The target is a DUF4352 domain-containing protein from Microbacteriaceae.

Target sequence: MVEATWGQVADLGNGVQATIADSKRLEVKAETPGETSGPAVALTVELTNKSQGSIDVGSPIVTLTDQAGVLGQPTTSSPFKPFTGSVAPGKSAAAVLVFLVPRSDAGPFKLSVTYAAGQPTALFSGTI

Starting nanobody, numbered sequentially along the chain: EVQLVESGGGLVQAGGSLRLSCVASGIGASTDAMAWYRQPPGNERDWVATIASYSITYADSVKGRFTVSRDNAKNTLYLQMNSLEPEDTATYYCWDKYEKIWGQGTLVTVSS

Structure prediction before any mutation:
Amino acid sequence: MVEATWGQVADLGNGVQATIADSKRLEVKAETPGETSGPAVALTVELTNKSQGSIDVGSPIVTLTDQAGVLGQPTTSSPFKPFTGSVAPGKSAAAVLVFLVPRSDAGPFKLSVTYAAGQPTALFSGTI
Amino acid sequence: EVQLVESGGGLVQAGGSLRLSCVASGIGASTDAMAWYRQPPGNERDWVATIASYSITYADSVKGRFTVSRDNAKNTLYLQMNSLEPEDTATYYCWDKYEKIWGQGTLVTVSS
């Protein structure tokens, strides 16, 4: 577990760094079946590969919890953008992760990011 | 380019079970933001289930009978279908919402 606050770099080892490049509150609208409309937070997560080999970021495990430990409900509503593919040495990839969260929930929040199974986890904390 | 390939369809007696697979491959492949749909003969494509990170939602008609799972290391989405009914007869498709890509489909026929 590597701990950081919003905007700080979490060094995951193996030459991979993570950061929360942006955070905002918004309203999402369900566009397809199985989605729920409502107040949400969007977090832009950036992974930077400072290693000498490509890394695969296509299978992330990401959770958001509030101060009481309540999970935000993940959604694929716009502006969601998944991590995809691999990241070449010296390059970065970004995802936009969206979670339904009541408007009244002021946080602070914790975002847990594991960019692939068996890799170290970054834990970011802050308010949005 | 992302490609989705479904498999596991076939003929099964009512009350039986089948497990479908959807393998995602290619640049941009992901098992996040994926869904199962089905198209009964002569009808529109109907939503079955969606997986988003750790959250899975189901259409009411399949709750308790169908289960979605995934193997992120293999970029594979599964649909376990139990207690099949003739009304479940359809071509089953997986769908990548972000890339807006459909698979070719796999036919499931449930006989009475």

All structures and effects on binding described here are computed predictions, not laboratory measurements.

The first design, S30H/T50V/Y98I, is predicted to bind better than the starting nanobody. In the binder, S30 in CDR1 and T50 in CDR2 only graze the target, whereas H30 rests on target P82 and V50 on target P33. In CDR3, Y98 lies against target K81 and P82, and its replacement I98 against F80 and P82. Added nonpolar contact with proline and phenylalanine rings may explain the gain, although the pose also shifts and no single edit can be credited. All three edits carry forward in the current lead.

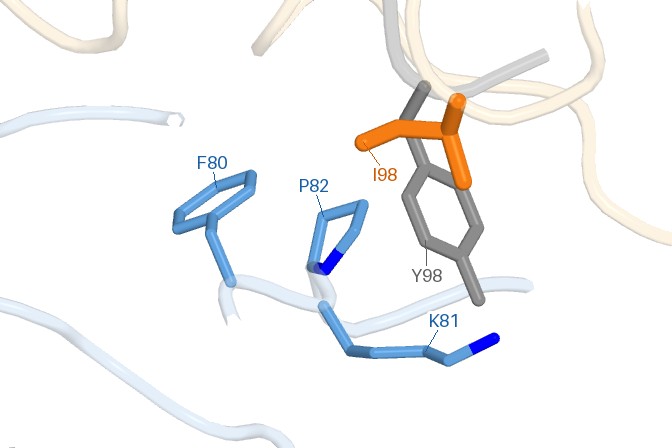
Y98I beside target F80, K81 and P82, with the old side chain in gray, the new one in orange and target residues in blue. Only one of the repeated predictions is pictured each time, with dashes for its possible hydrogen bonds; some don't hold up in repeat predictions, and the text doesn't count them.

G28N/S53R/I98P is computed to be strongly unfavorable relative to the current lead. Binder G28 and S53 have only marginal contacts, with target T84 and with target T76 and F80, respectively. Proline removes the branched side chain that covers target F80 and P82 and may distort CDR3, while arginine brings a charge near the F80 ring. The design has no reliable pose, so these explanations are inferred from the old contacts alone.

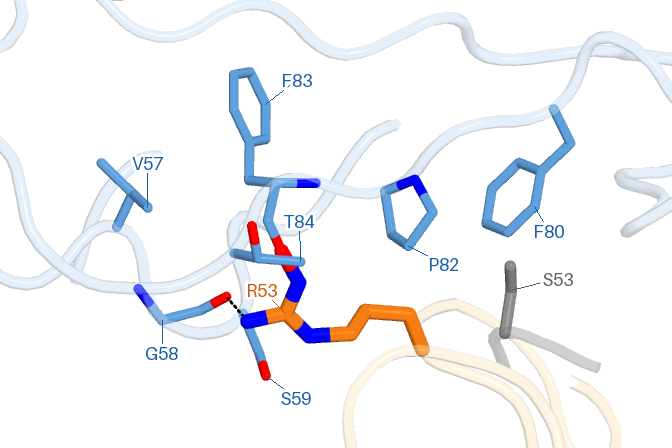
S53R with target G58, S59, F80 and P82.

G28R/Y54R/K97N is predicted to bind much worse. In the current lead, binder Y54 hydrogen bonds to the backbone of target P60 and V62 and leans on I61. Binder K97 forms salt bridges with target E31 and E35 and hydrogen bonds with T76. The new contacts are uncertain, but asparagine lacks the reach and charge to pair with those glutamates, and arginine gives up the aromatic ring at position 54.

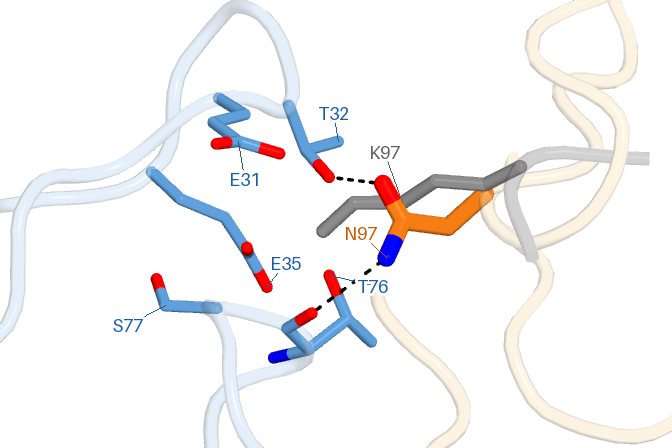
K97N with target E31, T32, E35 and T76.

For G28D/D32Y/I98E, the computed effect is highly unfavorable, and the binder cannot be placed with confidence. Binder D32 and I98 both sit against target F80 and P82 in the current lead. Burying a glutamate on this nonpolar patch is probably costly, though that effect cannot be separated from the two CDR1 edits.

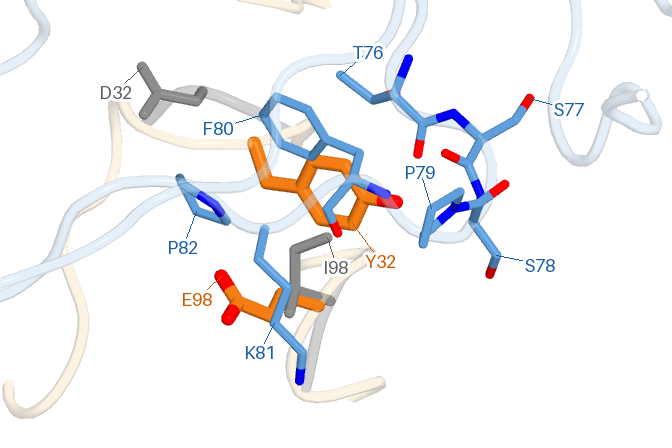
D32Y and I98E, laid onto the earlier pose, with target F80, K81 and P82.

A33P/S53R/T57S is also predicted to bind much worse, with no dependable pose. Before the edits, binder A33 contacts target T76 and binder T57 contacts target G34. Proline constrains the backbone, and serine removes a methyl group that may help packing. This is the second loss involving S53R, which suggests, without isolating it, that a long charged side chain fits poorly there.

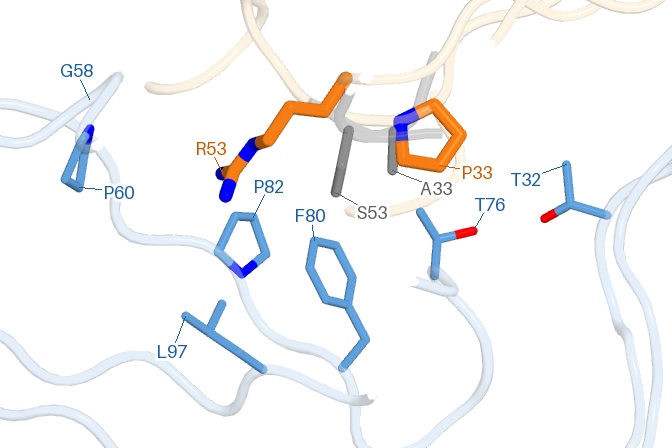
S53R and A33P with target P60, T76 and F80.

The design carrying G28T/V50M/K97H is computed to be strongly unfavorable. Methionine is longer than the valine that meets target P33. Histidine is shorter than lysine and mostly neutral, so it is unlikely to sustain the salt bridges to target E31 and E35. Either change could contribute, and the modelled complex is too uncertain to tell.

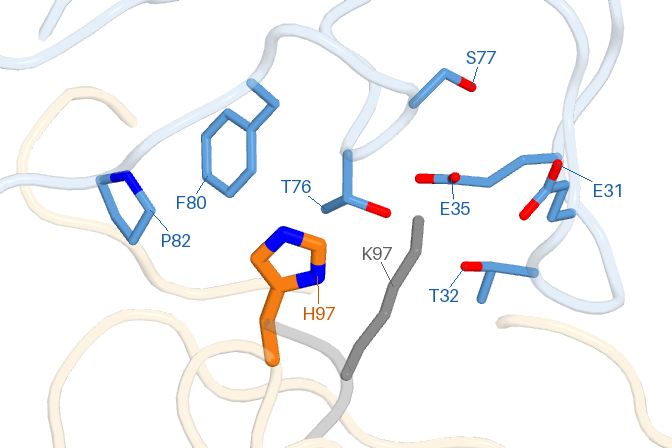
K97H with target E31, E35 and T76.

With G28D/A52V/K97Y, the nanobody is predicted to bind far worse and has no well-defined placement. Valine adds bulk where binder A52 meets target T76, and tyrosine puts a neutral ring where lysine serves two target carboxylates. Loss of that charge pairing is a plausible cause, shared with the earlier replacements of K97.

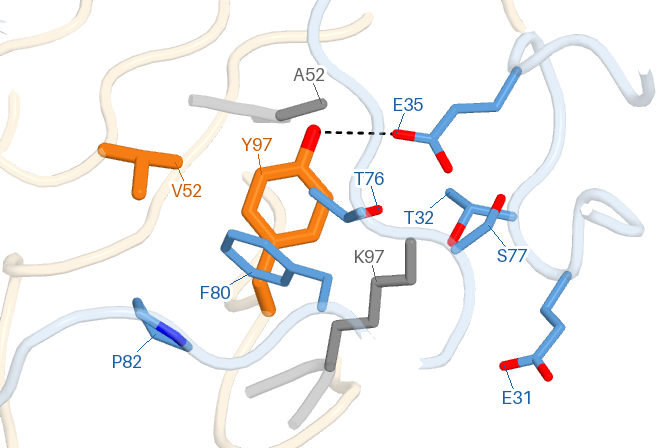
K97Y and A52V with target E31, E35, T76 and F80.

H30T/D32Y/T57H is computed to be unfavorable, though less severely. It alters three contacts of the current lead: binder H30 with target P82, binder D32 with target F80 and P82, and binder T57 with target G34. Threonine may not reach as far as histidine, and the two new rings may need more room than this arrangement offers. No trustworthy pose is available to check either idea.

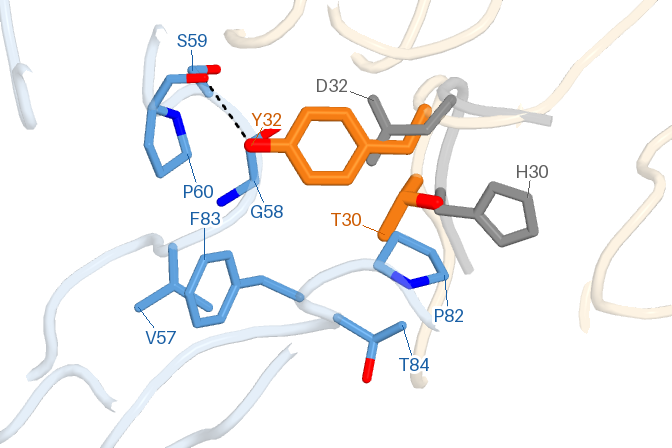
D32Y and H30T with target S59, P60 and P82.

G28A/Y54A/K97Y is predicted to bind much worse, leaving the interface unresolved. Alanine at binder position 54 has neither the ring nor the hydroxyl with which tyrosine engages target P60 through V62. K97Y again removes the positive charge facing the target glutamates, so the design probably weakens its CDR2 and CDR3 anchors together.

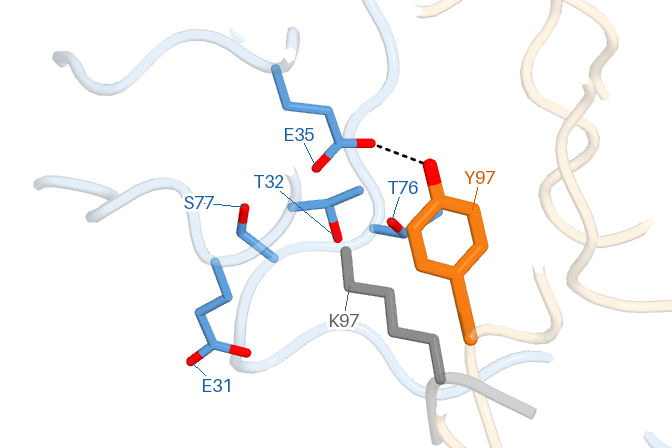
K97Y with target E31, T32, E35 and T76.

A strongly unfavorable result is computed for A29L/D32S/T57Q. Binder A29 only skims target T84, serine shortens the side chain lying on target F80 and P82, and glutamine lengthens the one beside target G34. The new pose is uncertain, and these modest old contacts do not clearly explain so large a loss.

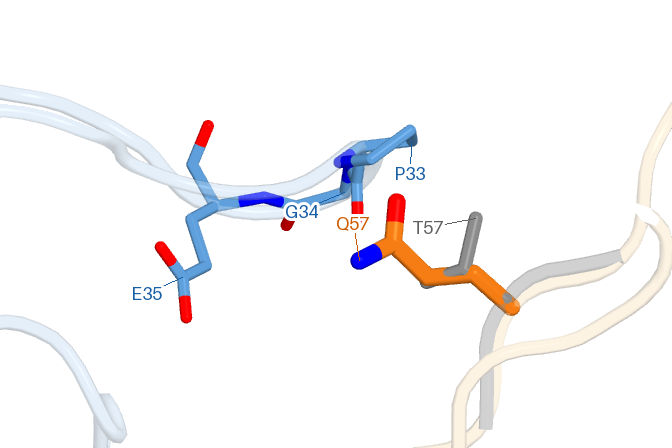
T57Q, laid onto the earlier pose, with target P33, G34 and E35.

S53T/T57S/K97Y is predicted to bind far worse and yields no credible pose. The two CDR2 edits merely add or remove a methyl group, whereas K97Y eliminates the charge that pairs with target E31 and E35. The mildness of the accompanying edits makes the lysine the likeliest cause, although it is not tested alone.

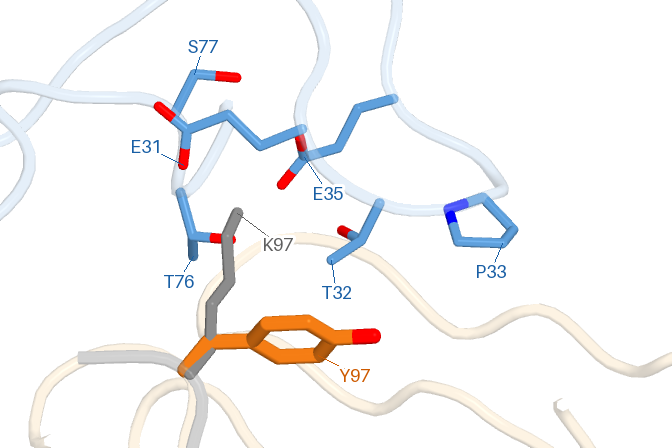
K97Y, laid onto the earlier pose, with target E31, E35 and T76.

G28R/T57V/I98A is computed to be highly unfavorable. Valine keeps the shape of threonine next to target G34 but drops its hydroxyl, and alanine removes most of the surface offered to target F80 and P82. Replacing binder G28 may also restrict CDR1, since every substitution tried there accompanies a large predicted loss despite its minimal contact. Without a reliable pose, these possibilities remain open.

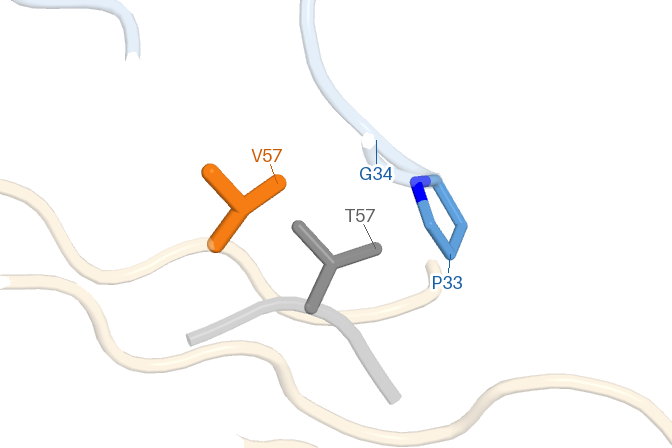
T57V with target P33 and G34.

D32Y/A52I/S53F is predicted to bind much better than the current lead. Where binder S53 only brushes the surface, F53 nestles among target P60, V62, P74 and F80, a hydrophobic group well suited to a phenyl ring. Binder I52 keeps the contact alanine makes with target T76 and extends to E35, P74 and T75. Binder position 32 leaves target F80 and P82 and, as tyrosine, lies on S59 and P60.

The pose shifts as well. Binder Y54 gains packing against target V62 and T63, and framework W47 regains target G34, while binder H30, A33 and V50 lose their packing on target P82, T76 and P33, respectively. Fuller nonpolar burial by CDR2 is a likely source of the gain, but no edit is isolated. D32Y also appears in two unfavorable designs, so it offers no assured benefit by itself. This design becomes the current lead.

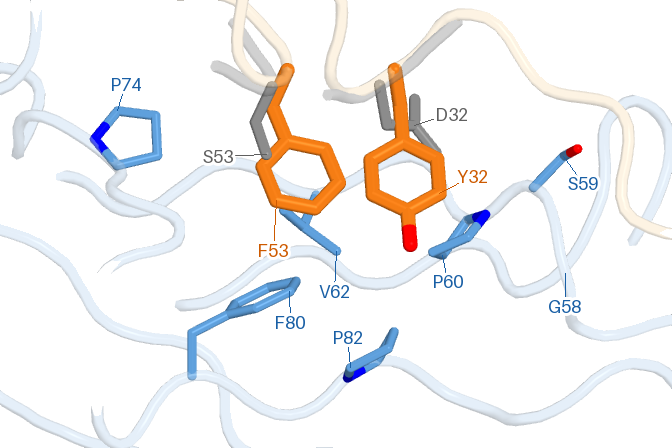
D32Y and S53F, with the old binder laid onto the new pose, beside target S59, P60, V62, P74 and F80.

Against this lead, Y32D/Y54F/K97E is computed to be strongly unfavorable, with no convincing placement. Y32D removes the ring from target S59 and P60. Y54F deletes the hydroxyl of a residue that now hydrogen bonds to the backbone of target L64 and G72. K97E reverses the charge facing target E35, probably turning a salt bridge into repulsion.

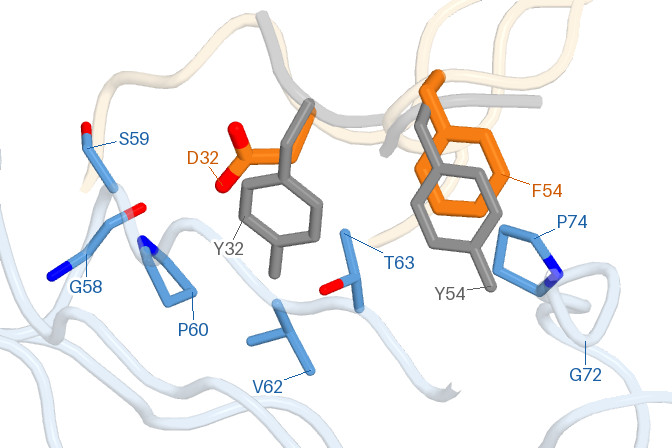
Y54F and Y32D with target S59, P60, V62, T63 and G72.

Y32N/F53S/Y54F is predicted to bind much worse, even with binder K97 intact. Small polar side chains replace the two rings that contact target P60, and position 54 again loses its hydroxyl. The new contacts cannot be assigned, but serine would be expected to leave the hydrophobic patch around target V62, P74 and F80 largely unfilled.

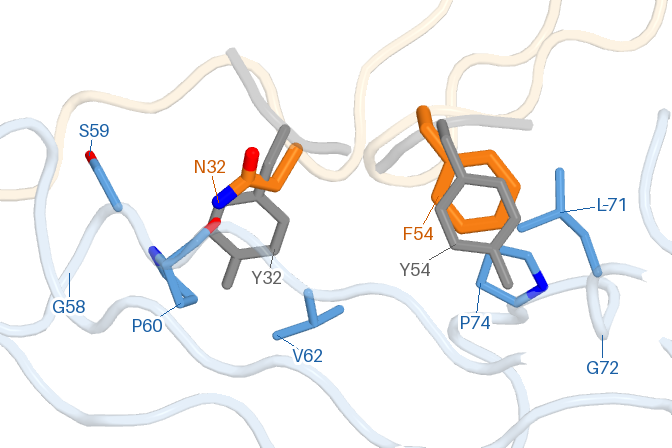
Y54F and Y32N, laid onto the earlier pose, with target S59, P60, V62 and G72.

For I52G/F53S/Y54F, the computed outcome is again highly unfavorable and the pose indeterminate. Glycine removes the side chain spanning target E35 and P74 through T76 and may loosen the loop, on top of the lost ring at binder position 53 and hydroxyl at 54. Binder Y32 and K97 apparently cannot compensate for this weakening of CDR2.

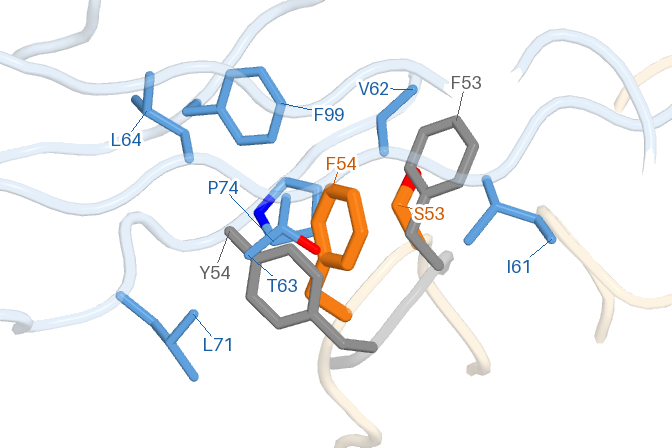
Y54F and F53S, laid onto the earlier pose, with target V62, L64, P74 and F99.

The best design overall is S30H/D32Y/T50V/A52I/S53F/Y98I, which is predicted to bind far better than the starting nanobody and has a confidently modelled interface.

Final sequence: EVQLVESGGGLVQAGGSLRLSCVASGIGAHTYAMAWYRQPPGNERDWVAVIIFYSITYADSVKGRFTVSRDNAKNTLYLQMNSLEPEDTATYYCWDKIEKIWGQGTLVTVSS

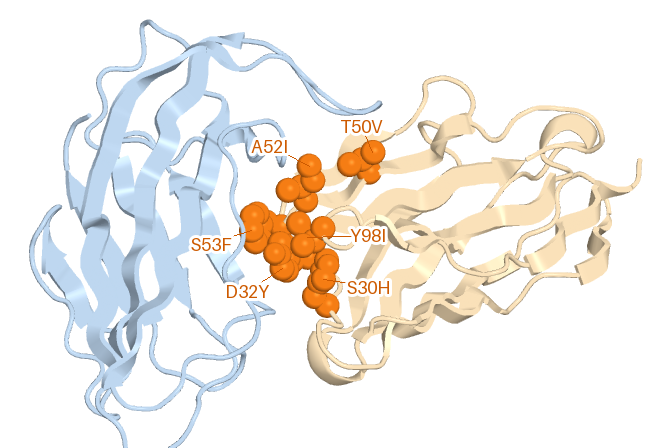
The whole final complex, with the target in pale blue, the binder in pale orange and side chains that differ from the start as orange spheres.

The predictions favor a binder whose CDR2 covers the target's strands and adjoining loops with large, mostly nonpolar side chains. This means a branched aliphatic I52 along target P74 through T76, an aromatic F53 among target P60, V62, P74 and F80, and a tyrosine at 54. That tyrosine both packs against target V62, T63, L71, G72, P74 and F99 and hydrogen bonds to the backbone of L64 and G72. In CDR3, the preference is for a long, positive K97, which pairs with target E35 and hydrogen bonds to target T32, and a hydrophobic I98 over target F80 and P82. Around this core, binder Y32 covers target S59 and P60, and the backbone of binder A29 hydrogen bonds to S59. Binder W47, S55 and W95 rest on the target at P33 and G34, at P74, and at T32, respectively.

The predictions disfavor designs that neutralize or reverse the charge at binder position 97, replace Y54, strip the nonpolar bulk from 52 and 53, or put a small, acidic or proline residue at 98. Edits at G28 and T57 appear only in unfavorable designs. Because every design changes several residues at once, these preferences are best supported as combinations, and the role of each position remains an inference.